User: A tyrosine on an exposed strand marks this site on Probable prefoldin subunit 6, from Cellia. My starting point is a minibinder of 65 residues.

Target: MDKEVAVVQRKLEAELKNFQDSYREYTKLAQTQQQLDGQYFENKSILEELQMLKPTNTVYKLYGPVLVKQDLEESKQNVGKRIEYISKELKRCAENINQLEQKQDKHRANLQKLQQQYQSQKAMAK

Starting binder: SGVLTSEEQVNRIRPRAIREARRRLRAAGAEDASPSAKRALLRRVLREMARAQGIHAAFIDRQDF

Folding the sequences together gives this model.
Amino acid sequence: MDKEVAVVQRKLEAELKNFQDSYREYTKLAQTQQQLDGQYFENKSILEELQMLKPTNTVYKLYGPVLVKQDLEESKQNVGKRIEYISKELKRCAENINQLEQKQDKHRANLQKLQQQYQSQKAMAK
Amino acid sequence: SGVLTSEEQVNRIRPRAIREARRRLRAAGAEDASPSAKRALLRRVLREMARAQGIHAAFIDRQDF
């Protein structure tokens, strides 16, 4: 009886730690997603500005202390590629968050079962 | 009348734009703003100052991927 209570208690503690670890990882992924969302909208705004320029208008890129003239069409392509990269990273982030949510659901279910077992075993131990 | 090229003109504007952007951040109490917000502000100030000189341009950050 005492061994069985101790076994369930150790399983509870391990599962709680796994749940806490998964939650910390989820929080980090959520922060990454928020940062990528900000970058996505920043680059979308830049692309919209470039698309409104006339062919005779100019683009300047910040290279440290200097501004260097850039080709307009090349600039549109480069910003577009950056948006595509960020979009792929957002998709990967969302997939990882979904996997962590499924993992958390399993941990939560296991914790509920172990809590019931602990209470049952403890009641029997007198 | 164009003694300077547009590129030379915008490069003369740049240090003034940096000072103005810093001034706006201080006035708004936003000196700890994110790097992204600071970049956006500098781009806006550059556009404004260039337009005042008759230069219609976009300004983009140096970010490779």

How do they meet?

Advisor: A short binder strand pairs with the target strand carrying that tyrosine, Tyr60. The binder's first helix lies over the target's Tyr60 and Leu67, while its second faces a target helix bearing Glu42 and Glu49. All structures and outcomes here are computed estimates that await testing by experiment.

Each trial alters the running best, initially the starting binder, and its substitutions carry forward only if it ranks higher.

User: Does F65W reduce the binder's affinity for the target?

Advisor: No, predicted affinity stays about the same. At the binder's tail, Phe65 rests against the target's Asn78 and Arg82, whereas tryptophan lies against its Tyr85. One packing site seems to be traded for another of similar value.

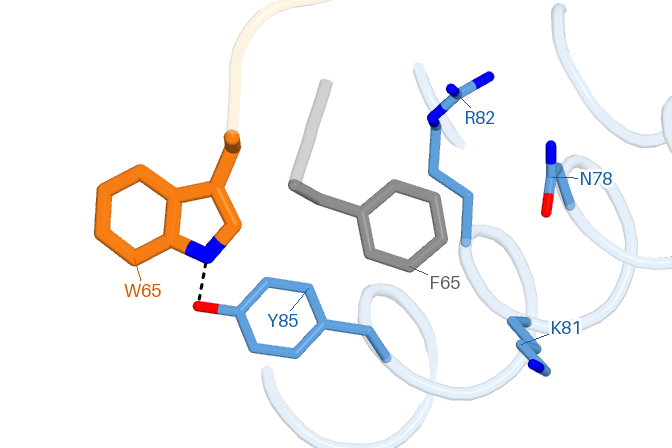
F65W beside target Asn78, Lys81, Arg82 and Tyr85, with the old side chain gray, the new one orange and target residues blue. Each close-up shows one of several predicted models, with close polar atoms joined by dashes; the text counts only contacts that most of the models share.

User: Does R47K improve binding, or is it a liability?

Advisor: Neither; it is predicted to be neutral. Arg47, on the binder's second helix, leans on the target's Glu49 and forms a salt bridge with it. Lysine does both, suggesting that either long, positive side chain serves.

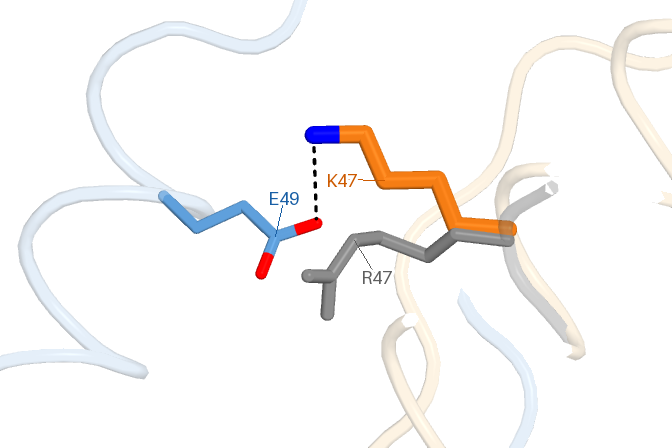
R47K beside target Glu49.

User: Tighter or looser binding after R62K?

Advisor: Neither, really, in the prediction. Arg62, in the loop after the binder's strand, lies against the target's Lys61 and Tyr63, while lysine only grazes target Leu62. The lost packing apparently matters little.

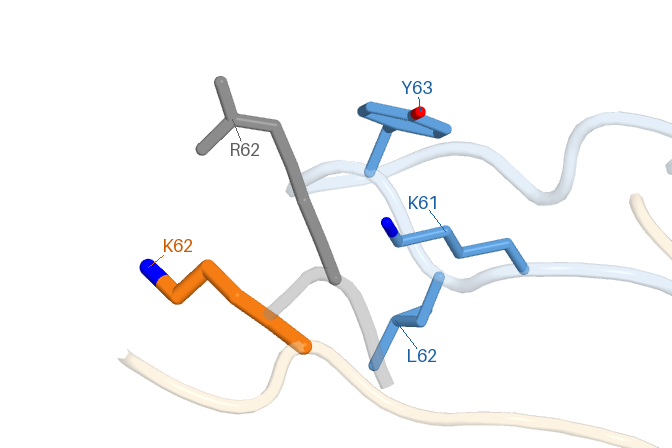
R62K with target Lys61, Leu62 and Tyr63.

User: Does S6W+R62W reduce affinity?

Advisor: Yes, it reduces the predicted affinity. Position 6, in the first helix, only brushes target Tyr60 before and after, and the binder's Trp62 finds no lasting contact to replace the arginine's. Backbone hydrogen bonds to the target's Thr58 and Tyr60 also disappear, which may explain the drop, though neither substitution can be blamed alone.

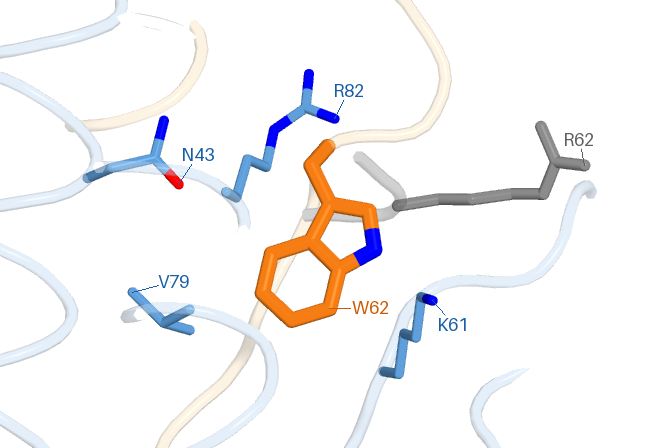
R62W, with the old binder laid onto the new pose, near target Asn43, Lys61, Val79 and Arg82.

User: Is E7D an improvement or a liability?

Advisor: It improves predicted binding and becomes the running best. In the binder's first helix, Glu7 hydrogen-bonds to the backbone of target Lys69. Asp7 instead forms a salt bridge with that lysine and adds a hydrogen bond to target Tyr60, so the shorter side chain probably places its charge better. Elsewhere, the binder's Arg43 and Arg44 gain salt bridges to target Glu49 and Glu42 respectively, while some contacts with target Leu67 are lost.

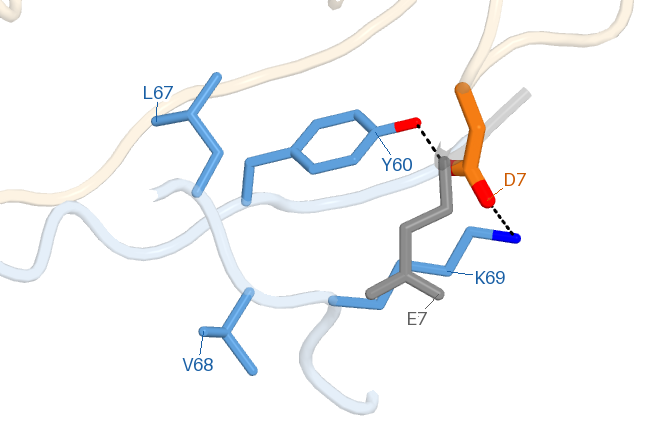
E7D among target Tyr60, Leu67, Val68 and Lys69.

User: Tighter or looser after R51H+I60M?

Advisor: Looser, by the prediction. Position 51, in the second helix, has no stable contact either way. On the binder's strand, Met60 keeps the backbone pairing and packing of Ile60 and also reaches target Ser75, while the binder's Asp7 loses some contacts. Flexible methionine may fit less neatly, but its effect cannot be separated from the histidine's.

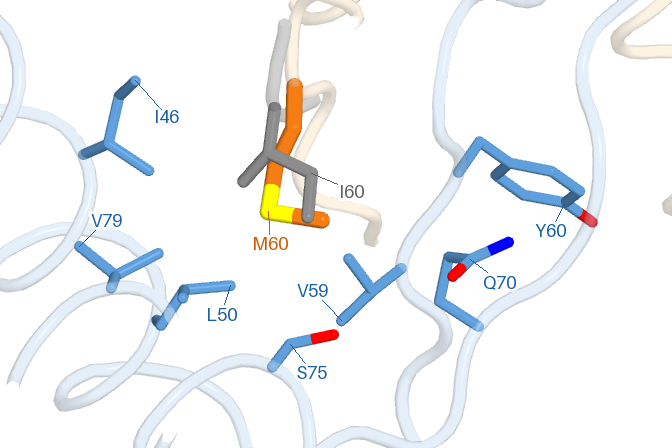
I60M among target Ile46, Val59, Ser75 and Val79.

User: Does D7A+L42Y lower affinity?

Advisor: Yes, computed affinity falls. The binder's Ala7 keeps a backbone hydrogen bond to target Tyr60 but has no carboxylate to pair with target Lys69. In the binder's second helix, Leu42 sits against target Leu62, which the tyrosine scarcely reaches. Either loss could contribute.

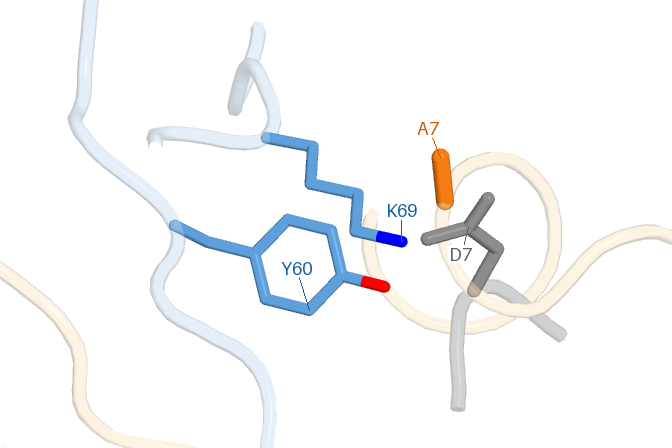
D7A beside target Tyr60 and Lys69.

User: Does F59E help binding, or is it a liability?

Advisor: It is a severe liability in the prediction. Phe59, on the binder's strand, covers the target's Tyr60, Leu62 and Leu67. With glutamate, no reliable bound arrangement emerges, plausibly because a charge is costly to bury on this hydrophobic patch.

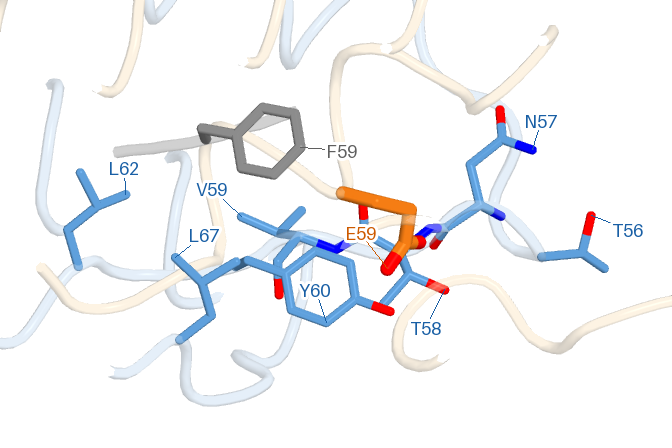
F59E, laid onto the earlier design's pose, near target Tyr60, Leu62 and Leu67.

User: Is binding tighter or looser with H56T+A58V?

Advisor: Looser, as modelled. Both sit on the binder's strand: Thr56 settles against target Asn57, which histidine only skims, and Val58 keeps the backbone pairing while adding contact with target Glu49, Leu50 and Leu53. Yet the salt bridge from binder Asp7 to target Lys69 disappears. The extra bulk at position 58 may shift the binder, though this trial does not isolate it.

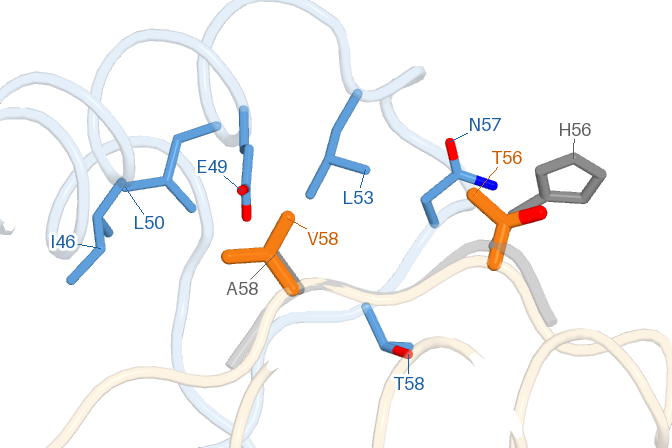
H56T+A58V with target Glu49, Leu50, Leu53, Asn57 and Thr58.

User: Does I60W reduce affinity?

Advisor: Yes, predicted affinity drops sharply. The binder's Ile60 nestles among target Ile46, Val59 and Lys61. Tryptophan preserves the strand pairing but leaves Val59 and extends to the target's Ser75, Val79 and Arg82, while binder Asp7 loses its salt bridge. The ring is probably too large to fit without disturbing other contacts.

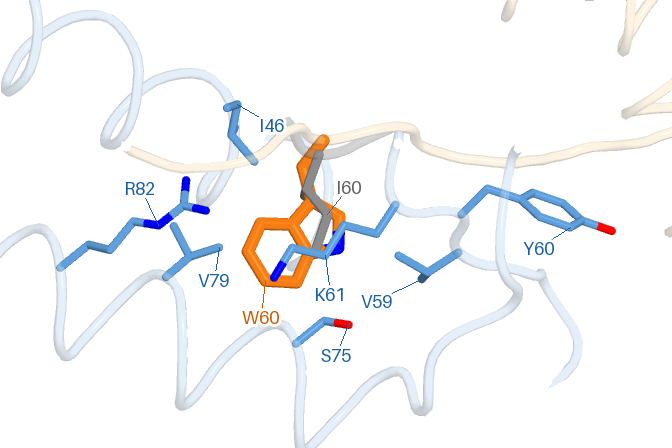
I60W among target Ile46, Val59, Lys61, Ser75, Val79 and Arg82.

User: Does S6Q improve binding or hurt it?

Advisor: It is predicted to hurt badly. The binder's Ser6 only brushes target Thr58 and Tyr60, yet the glutamine variant cannot be placed on the target with confidence. The contacts do not explain so large an effect.

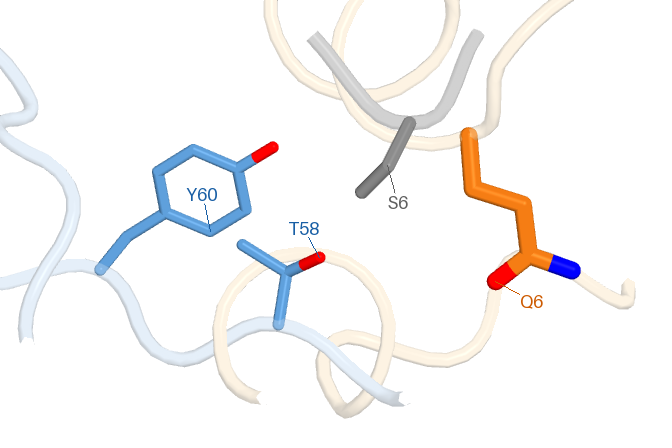
S6Q, laid onto the earlier design's pose, beside target Thr58 and Tyr60.

User: Tighter or looser after R44Y?

Advisor: Much looser, by the prediction. Arg44, on the binder's second helix, forms a salt bridge with target Glu42, and the tyrosine variant yields no trustworthy complex. Losing a positive charge near this acidic helix may contribute, although the starting binder docks without that bridge.

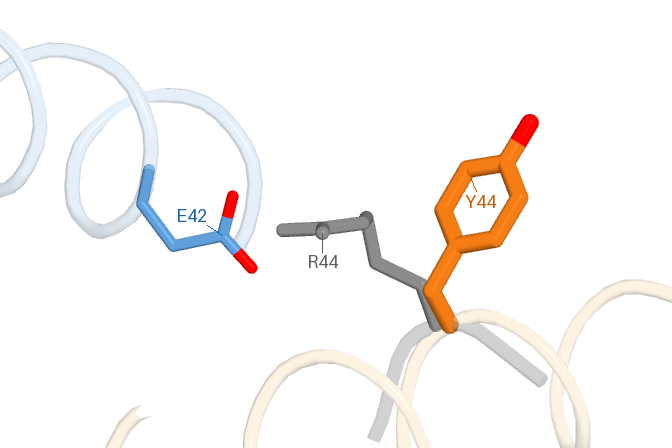
R44Y, laid onto the earlier design's pose, beside target Glu42.

User: Does I60E cost the binder affinity?

Advisor: Yes, the predicted loss is large. Isoleucine fits against the target's Ile46, Val59 and Lys61, whereas glutamate leaves the binding mode uncertain. A charge probably suits this largely nonpolar recess poorly. Together with the methionine and tryptophan variants, this suggests that both size and hydrophobicity matter here.

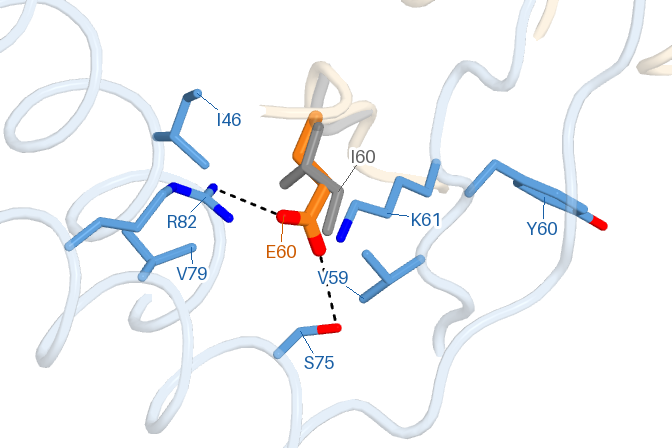
I60E among target Ile46, Val59, Lys61 and Val79.

User: Is R14L+A40M an improvement or a liability?

Advisor: It improves modelled binding, and both substitutions join E7D in the running best. In the binder's first helix, Arg14 touches target Leu67 and hydrogen-bonds to the backbone of target Pro65. Leucine gives up that bond and nestles against the target's Leu62, Pro65, Val66 and Leu67. In the binder's second helix, Met40 lies against target Phe41 and Glu42, where alanine hardly reaches. Both plausibly bury more nonpolar surface, but neither can be credited alone.

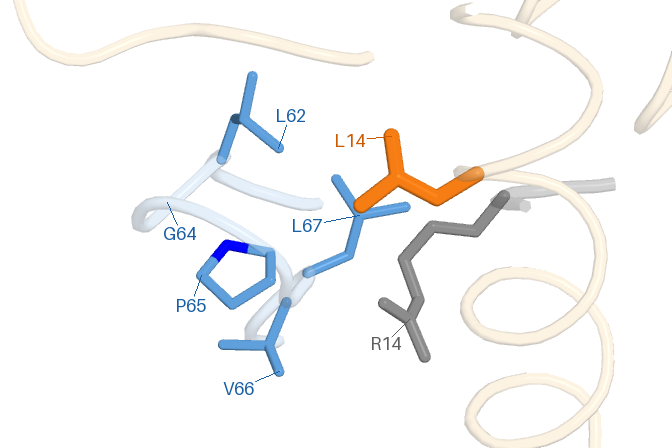
R14L with target Leu62, Gly64, Pro65, Val66 and Leu67.

User: Tighter or looser binding after D61V?

Advisor: Tighter, as predicted, so D61V is added to the running best. Just past the binder's strand, Asp61 makes a backbone hydrogen bond to target Arg82 but holds its negative charge near target Glu42. Valine rests against target Leu62 instead, so the gain probably combines relief of repulsion with hydrophobic contact. The binder's Arg43 also moves its salt bridge from target Glu42 to Glu49.

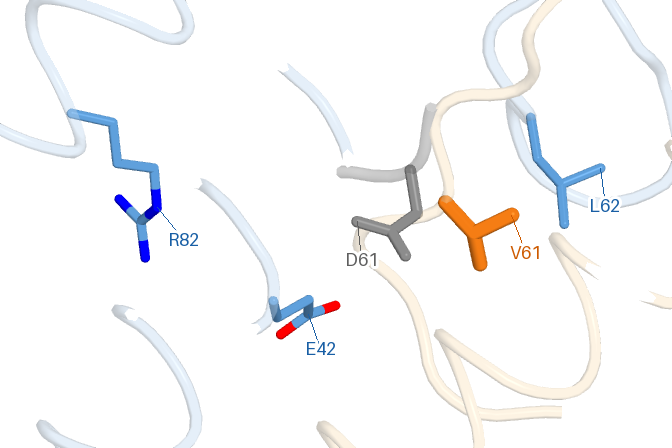
D61V with target Glu42, Leu62 and Arg82.

User: Does A57S reduce affinity?

Advisor: No, expected affinity is about the same, and alanine stays. At this strand position, both side chains lie against target Tyr60. Serine adds a hydrogen bond to target Thr58, which may only repay the cost of taking its hydroxyl out of water.

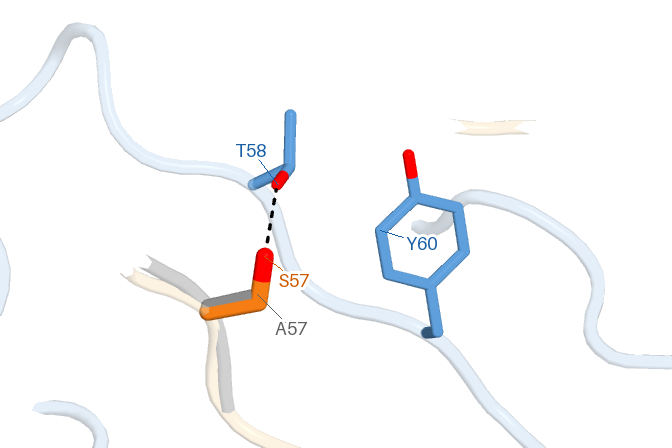
A57S beside target Thr58 and Tyr60.

User: Does V10Y+A58I improve binding, or is it a liability?

Advisor: It is a major predicted liability. In the binder's first helix, Val10 touches target Tyr60 and Leu67, but tyrosine keeps only the former. On the strand, isoleucine adds target Glu49 and Leu50 to alanine's contact with Leu53. The binder's Asp7 loses its salt bridge, as in the trial containing A58V, hinting at crowding, though both trials include another substitution.

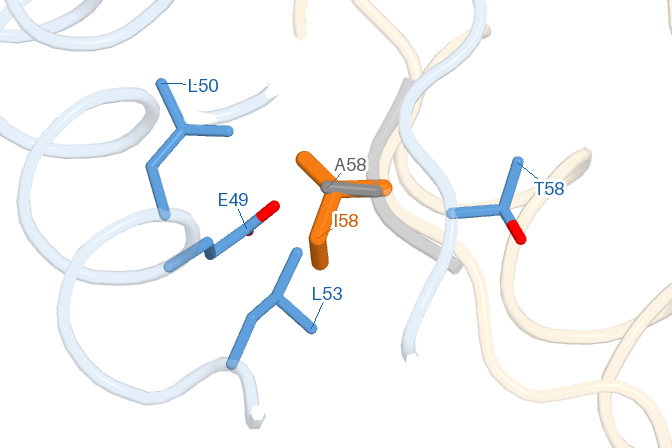
A58I with target Glu49, Leu50, Leu53 and Thr58.

User: Tighter or looser with V10L+R47P?

Advisor: Looser, as computed. The binder's Leu10 keeps contact with target Tyr60 but loses Leu67, and its Pro47 gives up the salt bridge to target Glu49. Proline also tends to disrupt helices, so either substitution could be responsible.

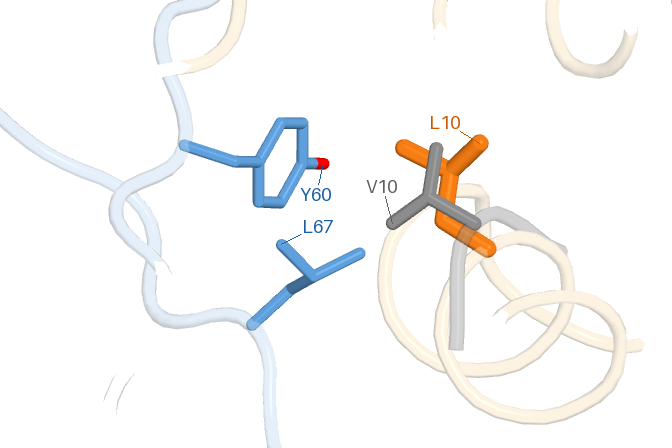
V10L beside target Tyr60 and Leu67.

User: Does R39M reduce the binder's affinity?

Advisor: Yes, it lowers predicted affinity. Arg39, on the binder's second helix, lies along target Glu42 and forms a salt bridge with it, whereas methionine makes only glancing contact. Since both side chains are long, the missing charge is the likely cause.

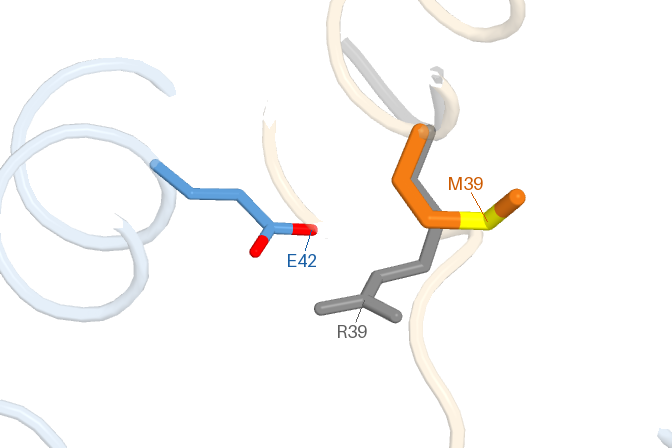
R39M beside target Glu42.

User: Which design ranks best overall?

Advisor: The binder carrying E7D+R14L+A40M+D61V, which ranks far above the start and has a confidently predicted interface.

Its sequence: SGVLTSDEQVNRILPRAIREARRRLRAAGAEDASPSAKRMLLRRVLREMARAQGIHAAFIVRQDF

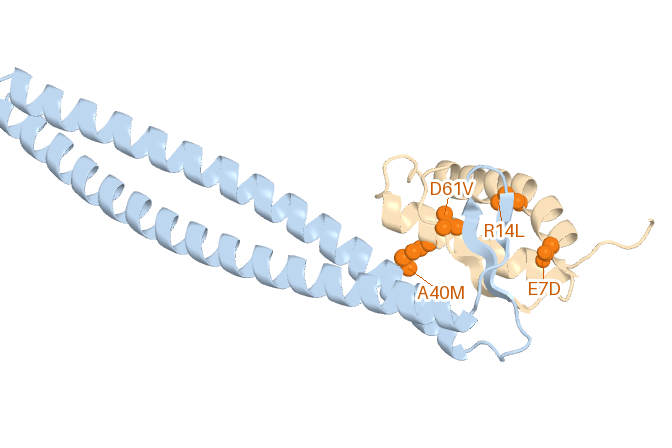
The whole final complex, with the target pale blue, the binder pale orange and the side chains that differ from the start as orange spheres.

User: What does this target want from a binder?

Advisor: The predictions favor a strand that pairs with the target's Thr58, Tyr60 and Leu62. On that binder strand, they favor aromatic Phe59, medium-sized hydrophobic Ile60 and, less certainly, small Ala58. Around it, the binder's nonpolar Val10, Leu14 and Val61 cover the target's patch of Tyr60, Leu62 and Leu67, and its Met40 reaches target Phe41. Of those binder residues, only Val61 is tested alone.

Charges are favored where they meet an opposite charge: a short acid at binder position 7 for target Lys69, and a positive second helix facing target Glu42 and Glu49. That means keeping the binder's Arg39 and Arg44, with arginine or lysine at position 47.

The predictions disfavor acidic side chains at binder positions 59 to 61, tryptophan at 60 and glutamine at 6. Paired substitutions also caution against enlarging positions 10 and 58 or putting proline in the second helix. Added packing appears most useful when it leaves the existing fit intact.